Side-chain swaps in a minibinder for a Robl_LC7 domain

The starting design is a 63-residue minibinder that lays a strand and a helix against a Robl_LC7 domain-containing protein from Macrostomum lignano.

Starting design: FSDAGMTVKDIRNGEDTMEIDLESDRGVRFTVILDASPDARITNFEALRRLMRSLAKIEKLLQ

Target: MDSLRRFLESYLSQVDGLSAILLSDRDGVGLMSAAQPECQWAVEAVVKRGLVPGFCQAAEQAGKLGVGPASAFVTNYGQMTIVLLSCQPLVVTLIGQPDCNIGAMTGLLKDRAFSEQLRRLQQVLPQESGDAAGGSGPVRV

The predicted pose of the binder on its target:
Amino acid sequence: MDSLRRFLESYLSQVDGLSAILLSDRDGVGLMSAAQPECQWAVEAVVKRGLVPGFCQAAEQAGKLGVGPASAFVTNYGQMTIVLLSCQPLVVTLIGQPDCNIGAMTGLLKDRAFSEQLRRLQQVLPQESGDAAGGSGPVRV
Amino acid sequence: FSDAGMTVKDIRNGEDTMEIDLESDRGVRFTVILDASPDARITNFEALRRLMRSLAKIEKLLQ
């Protein structure tokens, strides 16, 4: 786990304007996070406010558009950018400055080292990904 | 297209993605990126409305 944290920390310096990375499940339960010291509050806010499960709900609806699965969400909010990357059963949440390199952030799933590390973590968590509970989109008529 | 205080601003088809830009009445911007073929089209507009409602809930959480 400490090697995973150091791995995530290395990306904070490689991607311009990237302030924090949260690696979690769909409920926002953190497996690991790394943040610039002044940005730790943003990781805590993402977790406390339930943003990860909120975006996962949005991703479920996006997957029903008839187009294909959602791979990423980008949100520009005030003085920060939030990017979620879906890598079932994992969710990667990236927090950036207003002038961050969004393309580099959304492209992390295509980064060879990053994607290999995520794949290793997926193998440690060999769950039926994400489709058993809550089911079928329970919109009441 | 507008629903739930969200407006679809742009839809872009790339080589292997679709990007949907949305903006709330309060100016919060969202981009949804989907894996897609170049000729993919949105065919389920009820799901689009539910996506827009989900994004509106996220905006409230950001406050």
């Amino acid at each position: 786990m400490d090697s995973l944290r150091r791995f995530l920390e290395s990306y904070l310096s490689q991607v311009d304007g990237l302030s924090a990375i949260l690696l979690s499940d769909r409920d926002g339960v953190g497996l690991m996070s790394a943040a610039q010291p002044e940005c730790q509050w943003a990781v805590e806010a993402v977790v406390k406010r339930g943003l990860v499960p909120g975006f996962c709900q949005a991703a479920e609806q996006a997957g029903k558009l008839g187009v294909g699965p959602a791979s990423a969400f980008v949100t520009n909010y005030g003085q920060m950018t939030i990017v979620l990357l879906s890598c079932q059963p994992l969710v990667v949440t990236l927090i950036g400055q207003p002038d961050c390199n969004i393309g580099a952030m959304t492209g992390l799933l295509k980064d060879r080292a990053f994607s290999e590390q995520l794949r290793r973590l997926q193998q440690v968590l060999p769950q039926e990904s994400g489709d058993a509970a809550g089911g079928s989109g329970p919109v009441r008529v | 297209f507008s629903d739930a205080g969200m407006t679809v601003k742009d839809i872009r088809n790339g080589e292997d993605t679709m990007e949907i830009d949305l903006e709330s009445d309060r100016g919060v911007r969202f981009t949804v990126i989907l894996d897609a073929s170049p000729d993919a089209r949105i065919t389920n507009f009820e799901a689009l409305r539910r996506l827009m409602r989900s994004l509106a809930k996220i905006e409230k959480l950001l406050q």

The binder's third strand forms backbone hydrogen bonds along the target from Pro69 to Asn76. The following loop meets target Leu65 and Val67, and the binder's helix runs along a largely helical surface from target Leu65 to Arg49. All structures and binding outcomes here are computed, not measured. Each design is compared with its parent, the best design so far, and swaps always name binder residues.

Hypothetically, would Ala47Asn/Leu48Val/Arg50Glu make binding worse or better?

Prediction: Worse. In the binder's helix, Asn47 gains a hydrogen bond to the backbone of target Lys64 but leaves target Leu65. Val48 still touches that leucine, while binder Ile42 no longer does. Glu50 lacks arginine's hydrogen bond to target Gln61. Any of the swaps could contribute.

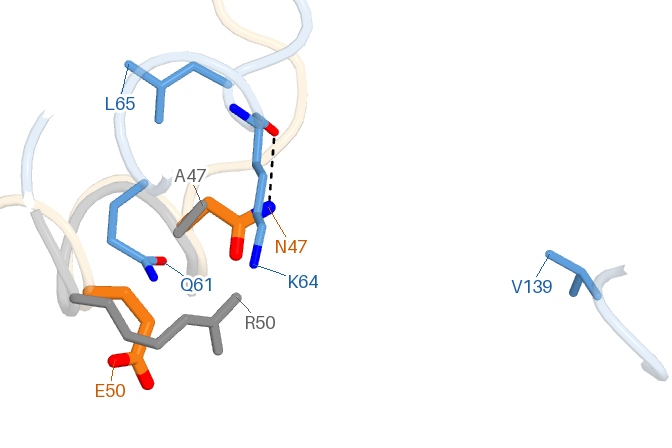
Ala47Asn and Arg50Glu near target Gln61, Lys64 and Leu65, with old side chains gray, new ones orange and target residues blue. Each close-up shows one of several predicted models, with close polar atoms joined by dashes; a bond that most other predictions lack is treated as absent in the text.

Is binding lost with Arg29Thr/Ser54Asp?

Prediction: No, it's preserved. On the strand, Thr29 keeps the bond to target Asn76, which uses only backbone atoms. On the helix, Asp54 stays against target Ala58 and adds a hydrogen bond to target Gln57, without evident benefit.

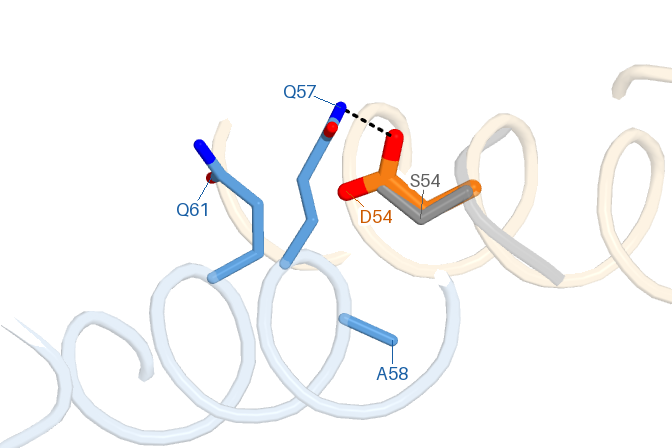
Ser54Asp beside target Gln57, Ala58 and Gln61.

Is Phe30Tyr/Asp35Gly a gain, a loss or neutral for binding?

Prediction: Neutral. Both swaps lie on the pairing strand. Tyr30 keeps an aromatic ring against target Thr75 but loses target Phe55. Gly35 gives up packing against target Pro69 while retaining the backbone bond, which may be the more important contact.

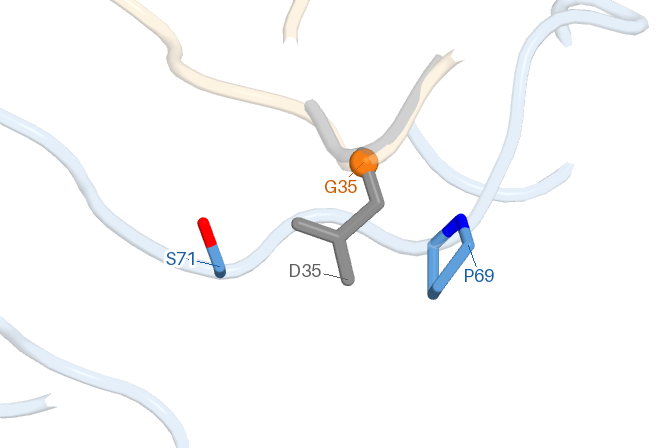
Asp35Gly beside target Pro69 and Ser71.

What's the binding outcome of Arg41Asn/Arg50Leu/Ser54Lys?

Prediction: No meaningful shift. Binder loop position 41 only grazes the target either way. Leu50 rests against target Gln61 without arginine's hydrogen bond, while Lys54 adds one to target Gln57. These bonds may offset each other or simply matter little.

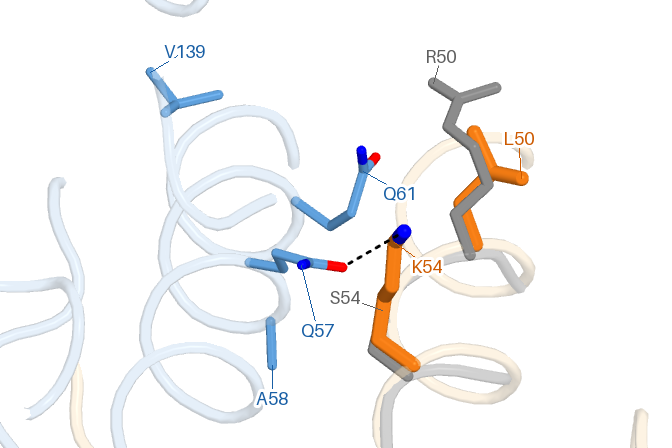
Ser54Lys and Arg50Leu near target Gln57, Ala58 and Gln61.

Would Met18Asp/Phe30Met make this a worse binder or a better one?

Prediction: Far worse. On the binder's second strand, Met18 covers target Val67, a hydrophobic contact that the short, charged aspartate loses. Met30 trades target Phe55 and Thr75 for Phe73, and binder Leu34 and Ala40 also lose contacts. Disrupted nonpolar packing is a likely cause, though neither swap is isolated.

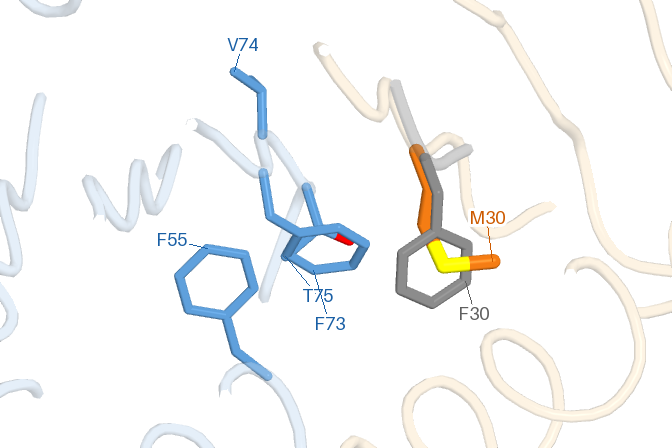
Phe30Met among target Phe55, Phe73, Val74 and Thr75.

Is binding lost with Leu34Met/Leu48Val?

Prediction: No, it holds. Strand residue Met34 remains hydrophobic and keeps most of leucine's partners, exchanging target Ala62 for Leu65. Val48 stays on target Leu65 and binder Ile42 again leaves it, so that change alone seems unlikely to explain the decline with Ala47Asn/Leu48Val/Arg50Glu.

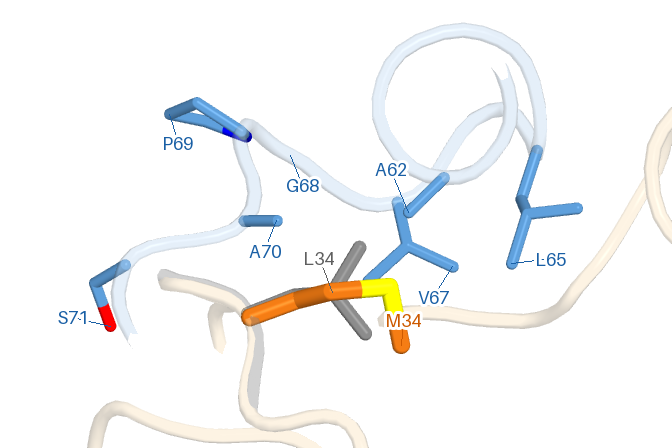
Leu34Met among target Ala62, Leu65, Val67, Pro69 and Ala70.

Would you label Asp16Asn/Ser54Glu a gain, a loss or neutral?

Prediction: Neutral. Binder loop residue Asp16 only brushes target Lys110, so asparagine has little to lose. Glu54 keeps target Ala58 and reaches Gln57. Binder position 54 appears to accept either charge.

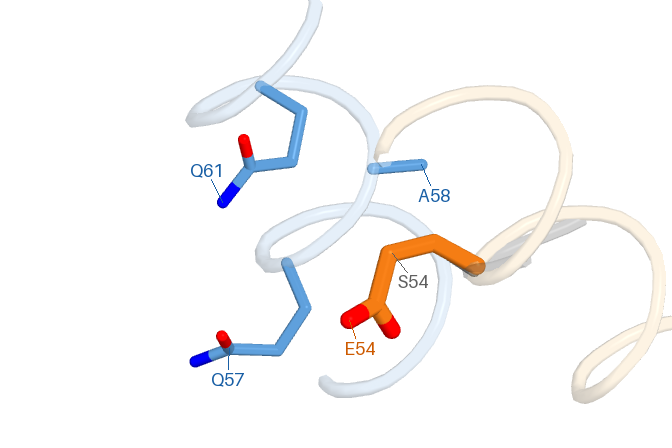
Ser54Glu beside target Gln57, Ala58 and Gln61.

What happens to binding with Phe30Trp/Leu55Pro?

Prediction: A large reduction. Bulky Trp30 keeps target Thr75 but loses target Phe55, and Pro55 gives up leucine's contact with target Phe73. Proline lacks the backbone hydrogen a helix needs, so distortion may explain why binder Arg50, Ile58 and Leu61 lose contacts too. Tryptophan may share the blame.

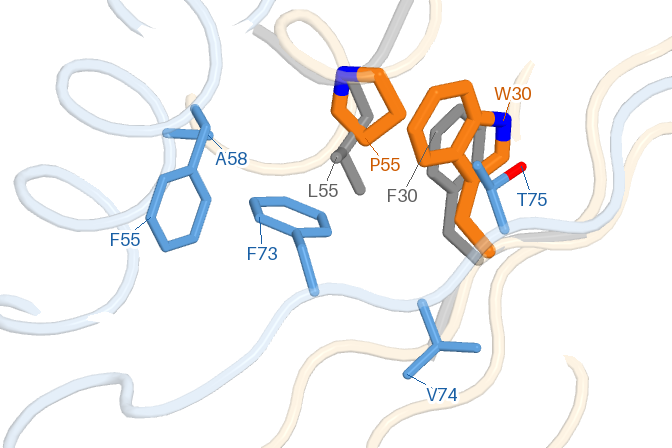
Phe30Trp and Leu55Pro near target Phe55, Phe73 and Thr75.

Hypothetically, would Asp35Asn/Lys57Arg make binding worse or better?

Prediction: Better. Asn35 keeps aspartate's backbone bond and packing with target Pro69. On the helix, Arg57 just grazes target Gln57, where lysine has no stable contact. Removing a negative charge might help, but the contacts don't explain the gain. This design becomes the parent.

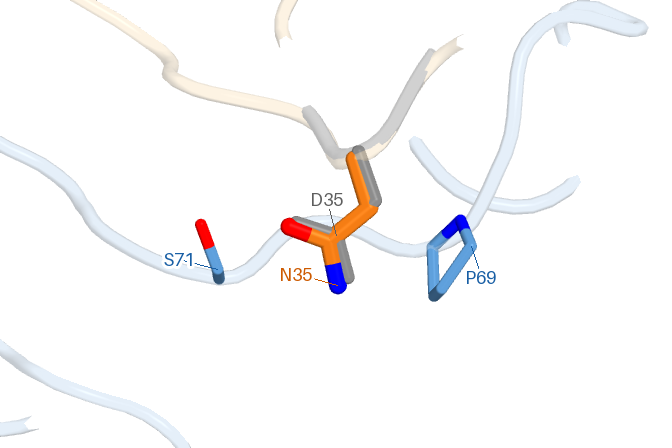
Asp35Asn beside target Pro69 and Ser71.

Is binding lost with Phe30Met/Leu55Met/Gln63Trp?

Prediction: Yes, it declines sharply. Met30 touches target Thr75 but not target Phe55. Met55 keeps target Phe73, and the binder's last residue still only skims target Arg49. Both Phe30Met designs fare badly, whereas Tyr30 is tolerated despite also losing target Phe55, suggesting that a ring of suitable size matters more than that one contact.

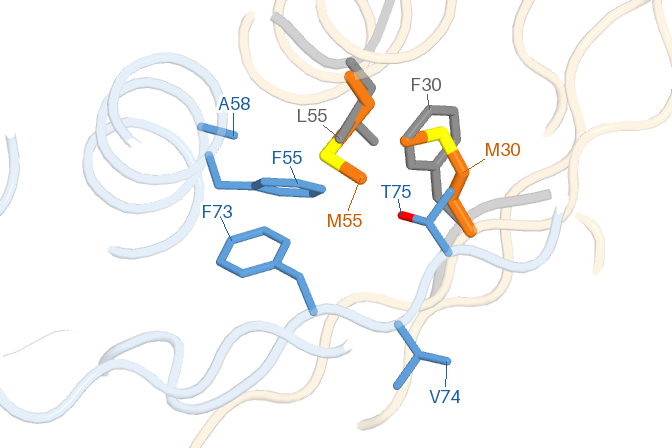
Phe30Met and Leu55Met near target Phe55, Phe73 and Thr75.

Is Arg41Lys/Leu62Ile a gain, a loss or neutral for binding?

Prediction: Loss. Lys41 stays at the fringe of the interface. Like leucine, Ile62 at the helix's end touches target Leu51 and Tyr77 and bonds through its backbone to target Arg49. Isoleucine branches closer to the backbone and may fit less well, but the contacts reveal no cause.

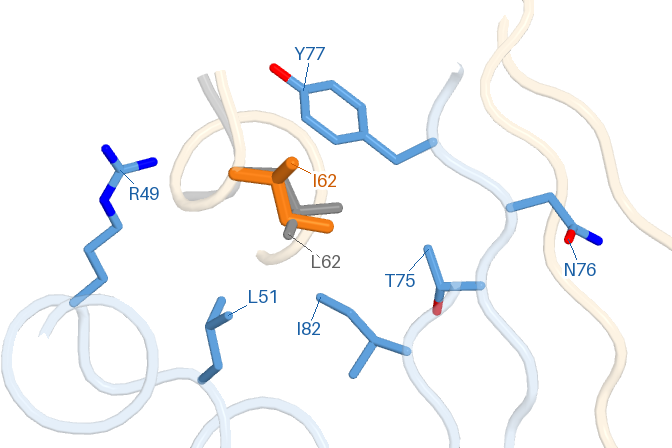
Leu62Ile near target Arg49, Leu51 and Tyr77.

What's the binding outcome of Phe1Asp/Arg29Thr/Thr31Ile?

Prediction: An improvement. Ile31 keeps its backbone bond to target Val74 and adds hydrophobic packing against it, using a side chain well suited to strands. Thr29 retains this parent's bond to target Thr75 and adds backbone and side-chain bonds to target Asn76. Binder position 1 stays off the interface. A closer strand fit plausibly helps, though no single swap can take the credit. This design becomes the parent.

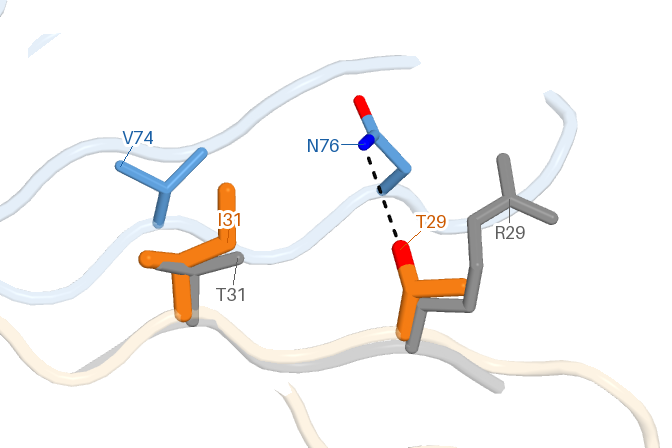
Arg29Thr and Thr31Ile beside target Val74 and Asn76.

Would Glu15Pro/Leu55Phe make this a worse binder or a better one?

Prediction: Neither better nor worse. Binder loop position 15 has no lasting contact before or after. The new phenylalanine keeps target Phe73 and also reaches target Phe55 and Ala58. There seems to be room for a ring, but leucine suffices.

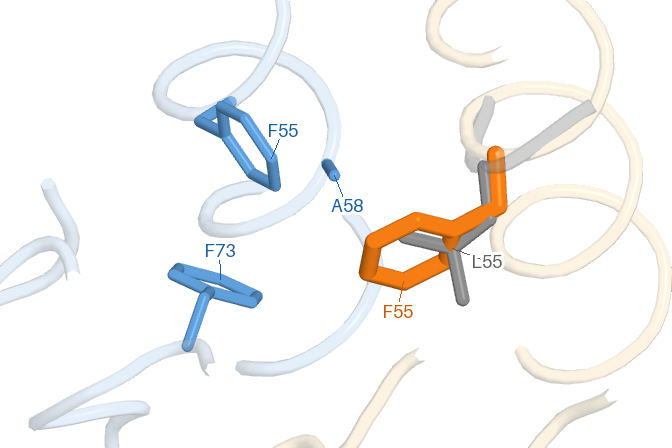
Binder Leu55Phe among target Phe55, Ala58 and Phe73.

Is binding lost with Arg41Gln/Ala47Gln/Leu55Tyr?

Prediction: Yes, binding declines. Gln41 remains peripheral, Gln47 adds hydrogen bonds to target Gln61, and Tyr55 adds contact with target Ala58. However, binder Thr43 loses its backbone bond to target Leu65, and binder Val32 leaves target Phe73. The larger, more polar helix residues may displace their neighbors.

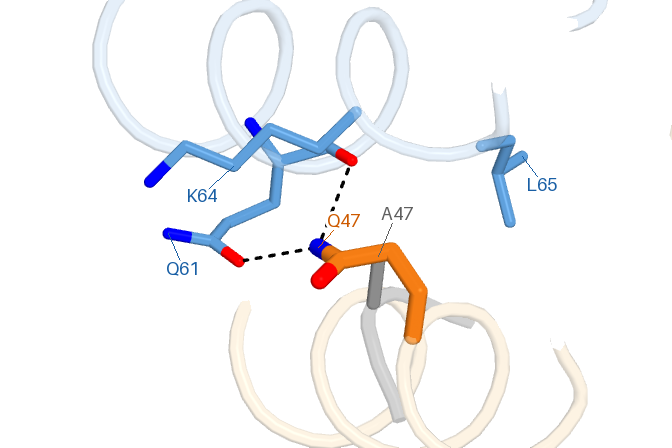
Ala47Gln beside target Gln61, Lys64 and Leu65.

Would you label Val32Glu/Ser54Phe/Leu55Phe a gain, a loss or neutral?

Prediction: A large loss. Val32 sits against target Phe73, whereas Glu32 takes up backbone bonds to target Ser71 and Ala72. Binder Phe30 now pairs with target Val74, and Thr29 loses its backbone bonds to the target, suggesting the strand slips by one residue. Both new rings find extra contacts, and Leu55Phe is tolerated earlier, so the cost of burying glutamate is the likeliest cause.

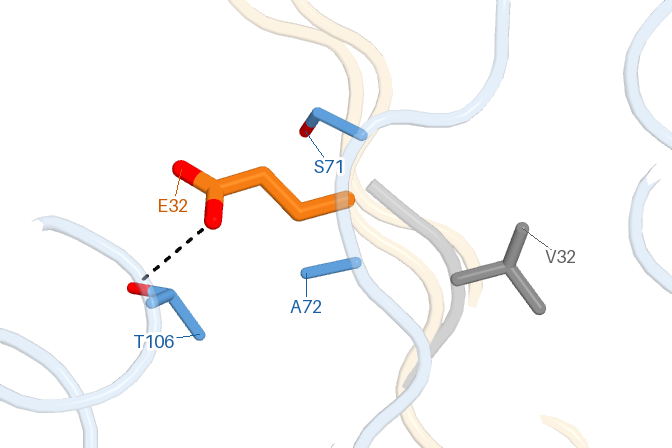
Val32Glu, with the old binder laid onto the new pose, near target Ser71, Ala72 and Thr106.

What happens to binding with Glu15Pro/Glu59Asp?

Prediction: No meaningful shift. Neither the loop position nor the helix position engages the target steadily, before or after. Backbone bonds from binder Thr29 to target Asn76 and from binder Leu62 to target Arg49 drop out at no apparent cost.

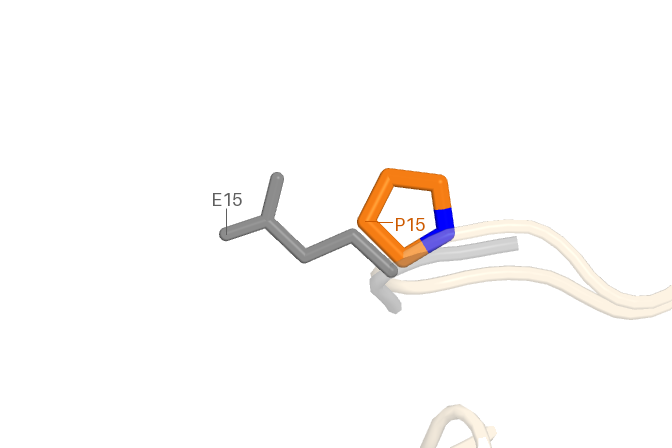
Glu15Pro, with no target residue close enough to draw.

Hypothetically, would Ser2Asn/Leu55Phe make binding worse or better?

Prediction: Neither. Binder position 2 stays away from the interface. The ring again adds target Phe55 and Ala58 to leucine's contact with target Phe73, so more contact need not mean better predicted binding.

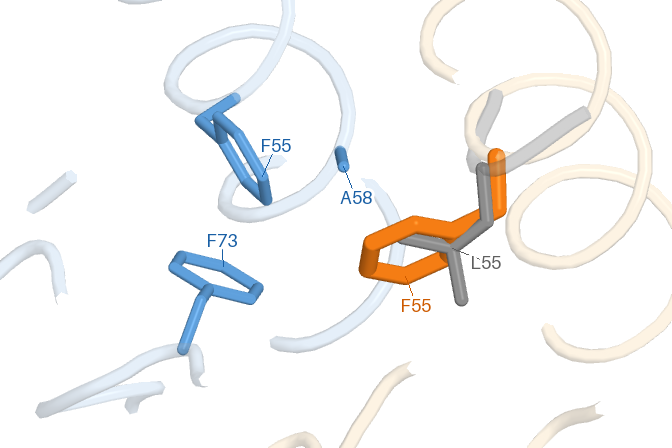
Binder Leu55Phe beside target Phe55, Ala58 and Phe73.

The best design carries Phe1Asp/Arg29Thr/Thr31Ile/Asp35Asn/Lys57Arg. It is predicted to bind far better than the start, with a confidently modelled interface.

Final design: DSDAGMTVKDIRNGEDTMEIDLESDRGVTFIVILNASPDARITNFEALRRLMRSLARIEKLLQ

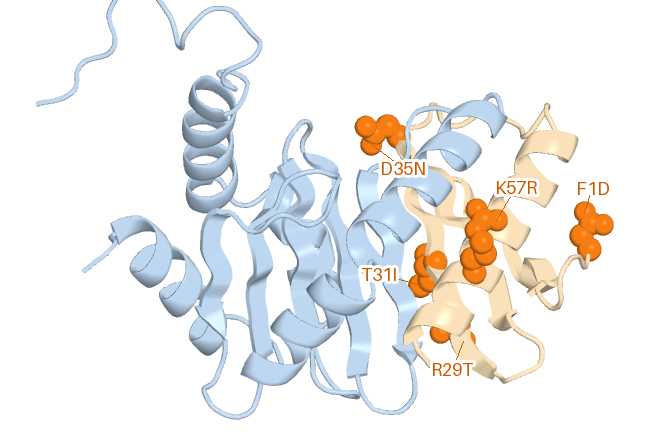
The final complex, with the target pale blue, the binder pale orange and side chains that differ from the start as orange spheres.

The predictions favor a binder whose strand, from position 29 to 35, pairs with the target's backbone and covers the adjoining nonpolar surface. That means Phe or Tyr at 30 and hydrophobic side chains at 31 through 34. Thr29 with Ile31, and Asn35 with helix residue Arg57, are favored as parts of combined swaps.

Elsewhere, the favored binder keeps Met18 on target Val67 and the backbone of loop residues 43 and 44 bonded to target Leu65. Its helix offers small Ala47, nonpolar side chains at 48, 51, 58 and 61, Leu or Phe at 55, and Leu at 62, while position 54 accepts varied polar residues. The swaps to avoid, each judged only alongside others, are a negative charge at binder position 18, 32 or possibly 50, Met or Trp at 30, larger polar residues at 47, Pro or Tyr at 55, and Ile at 62.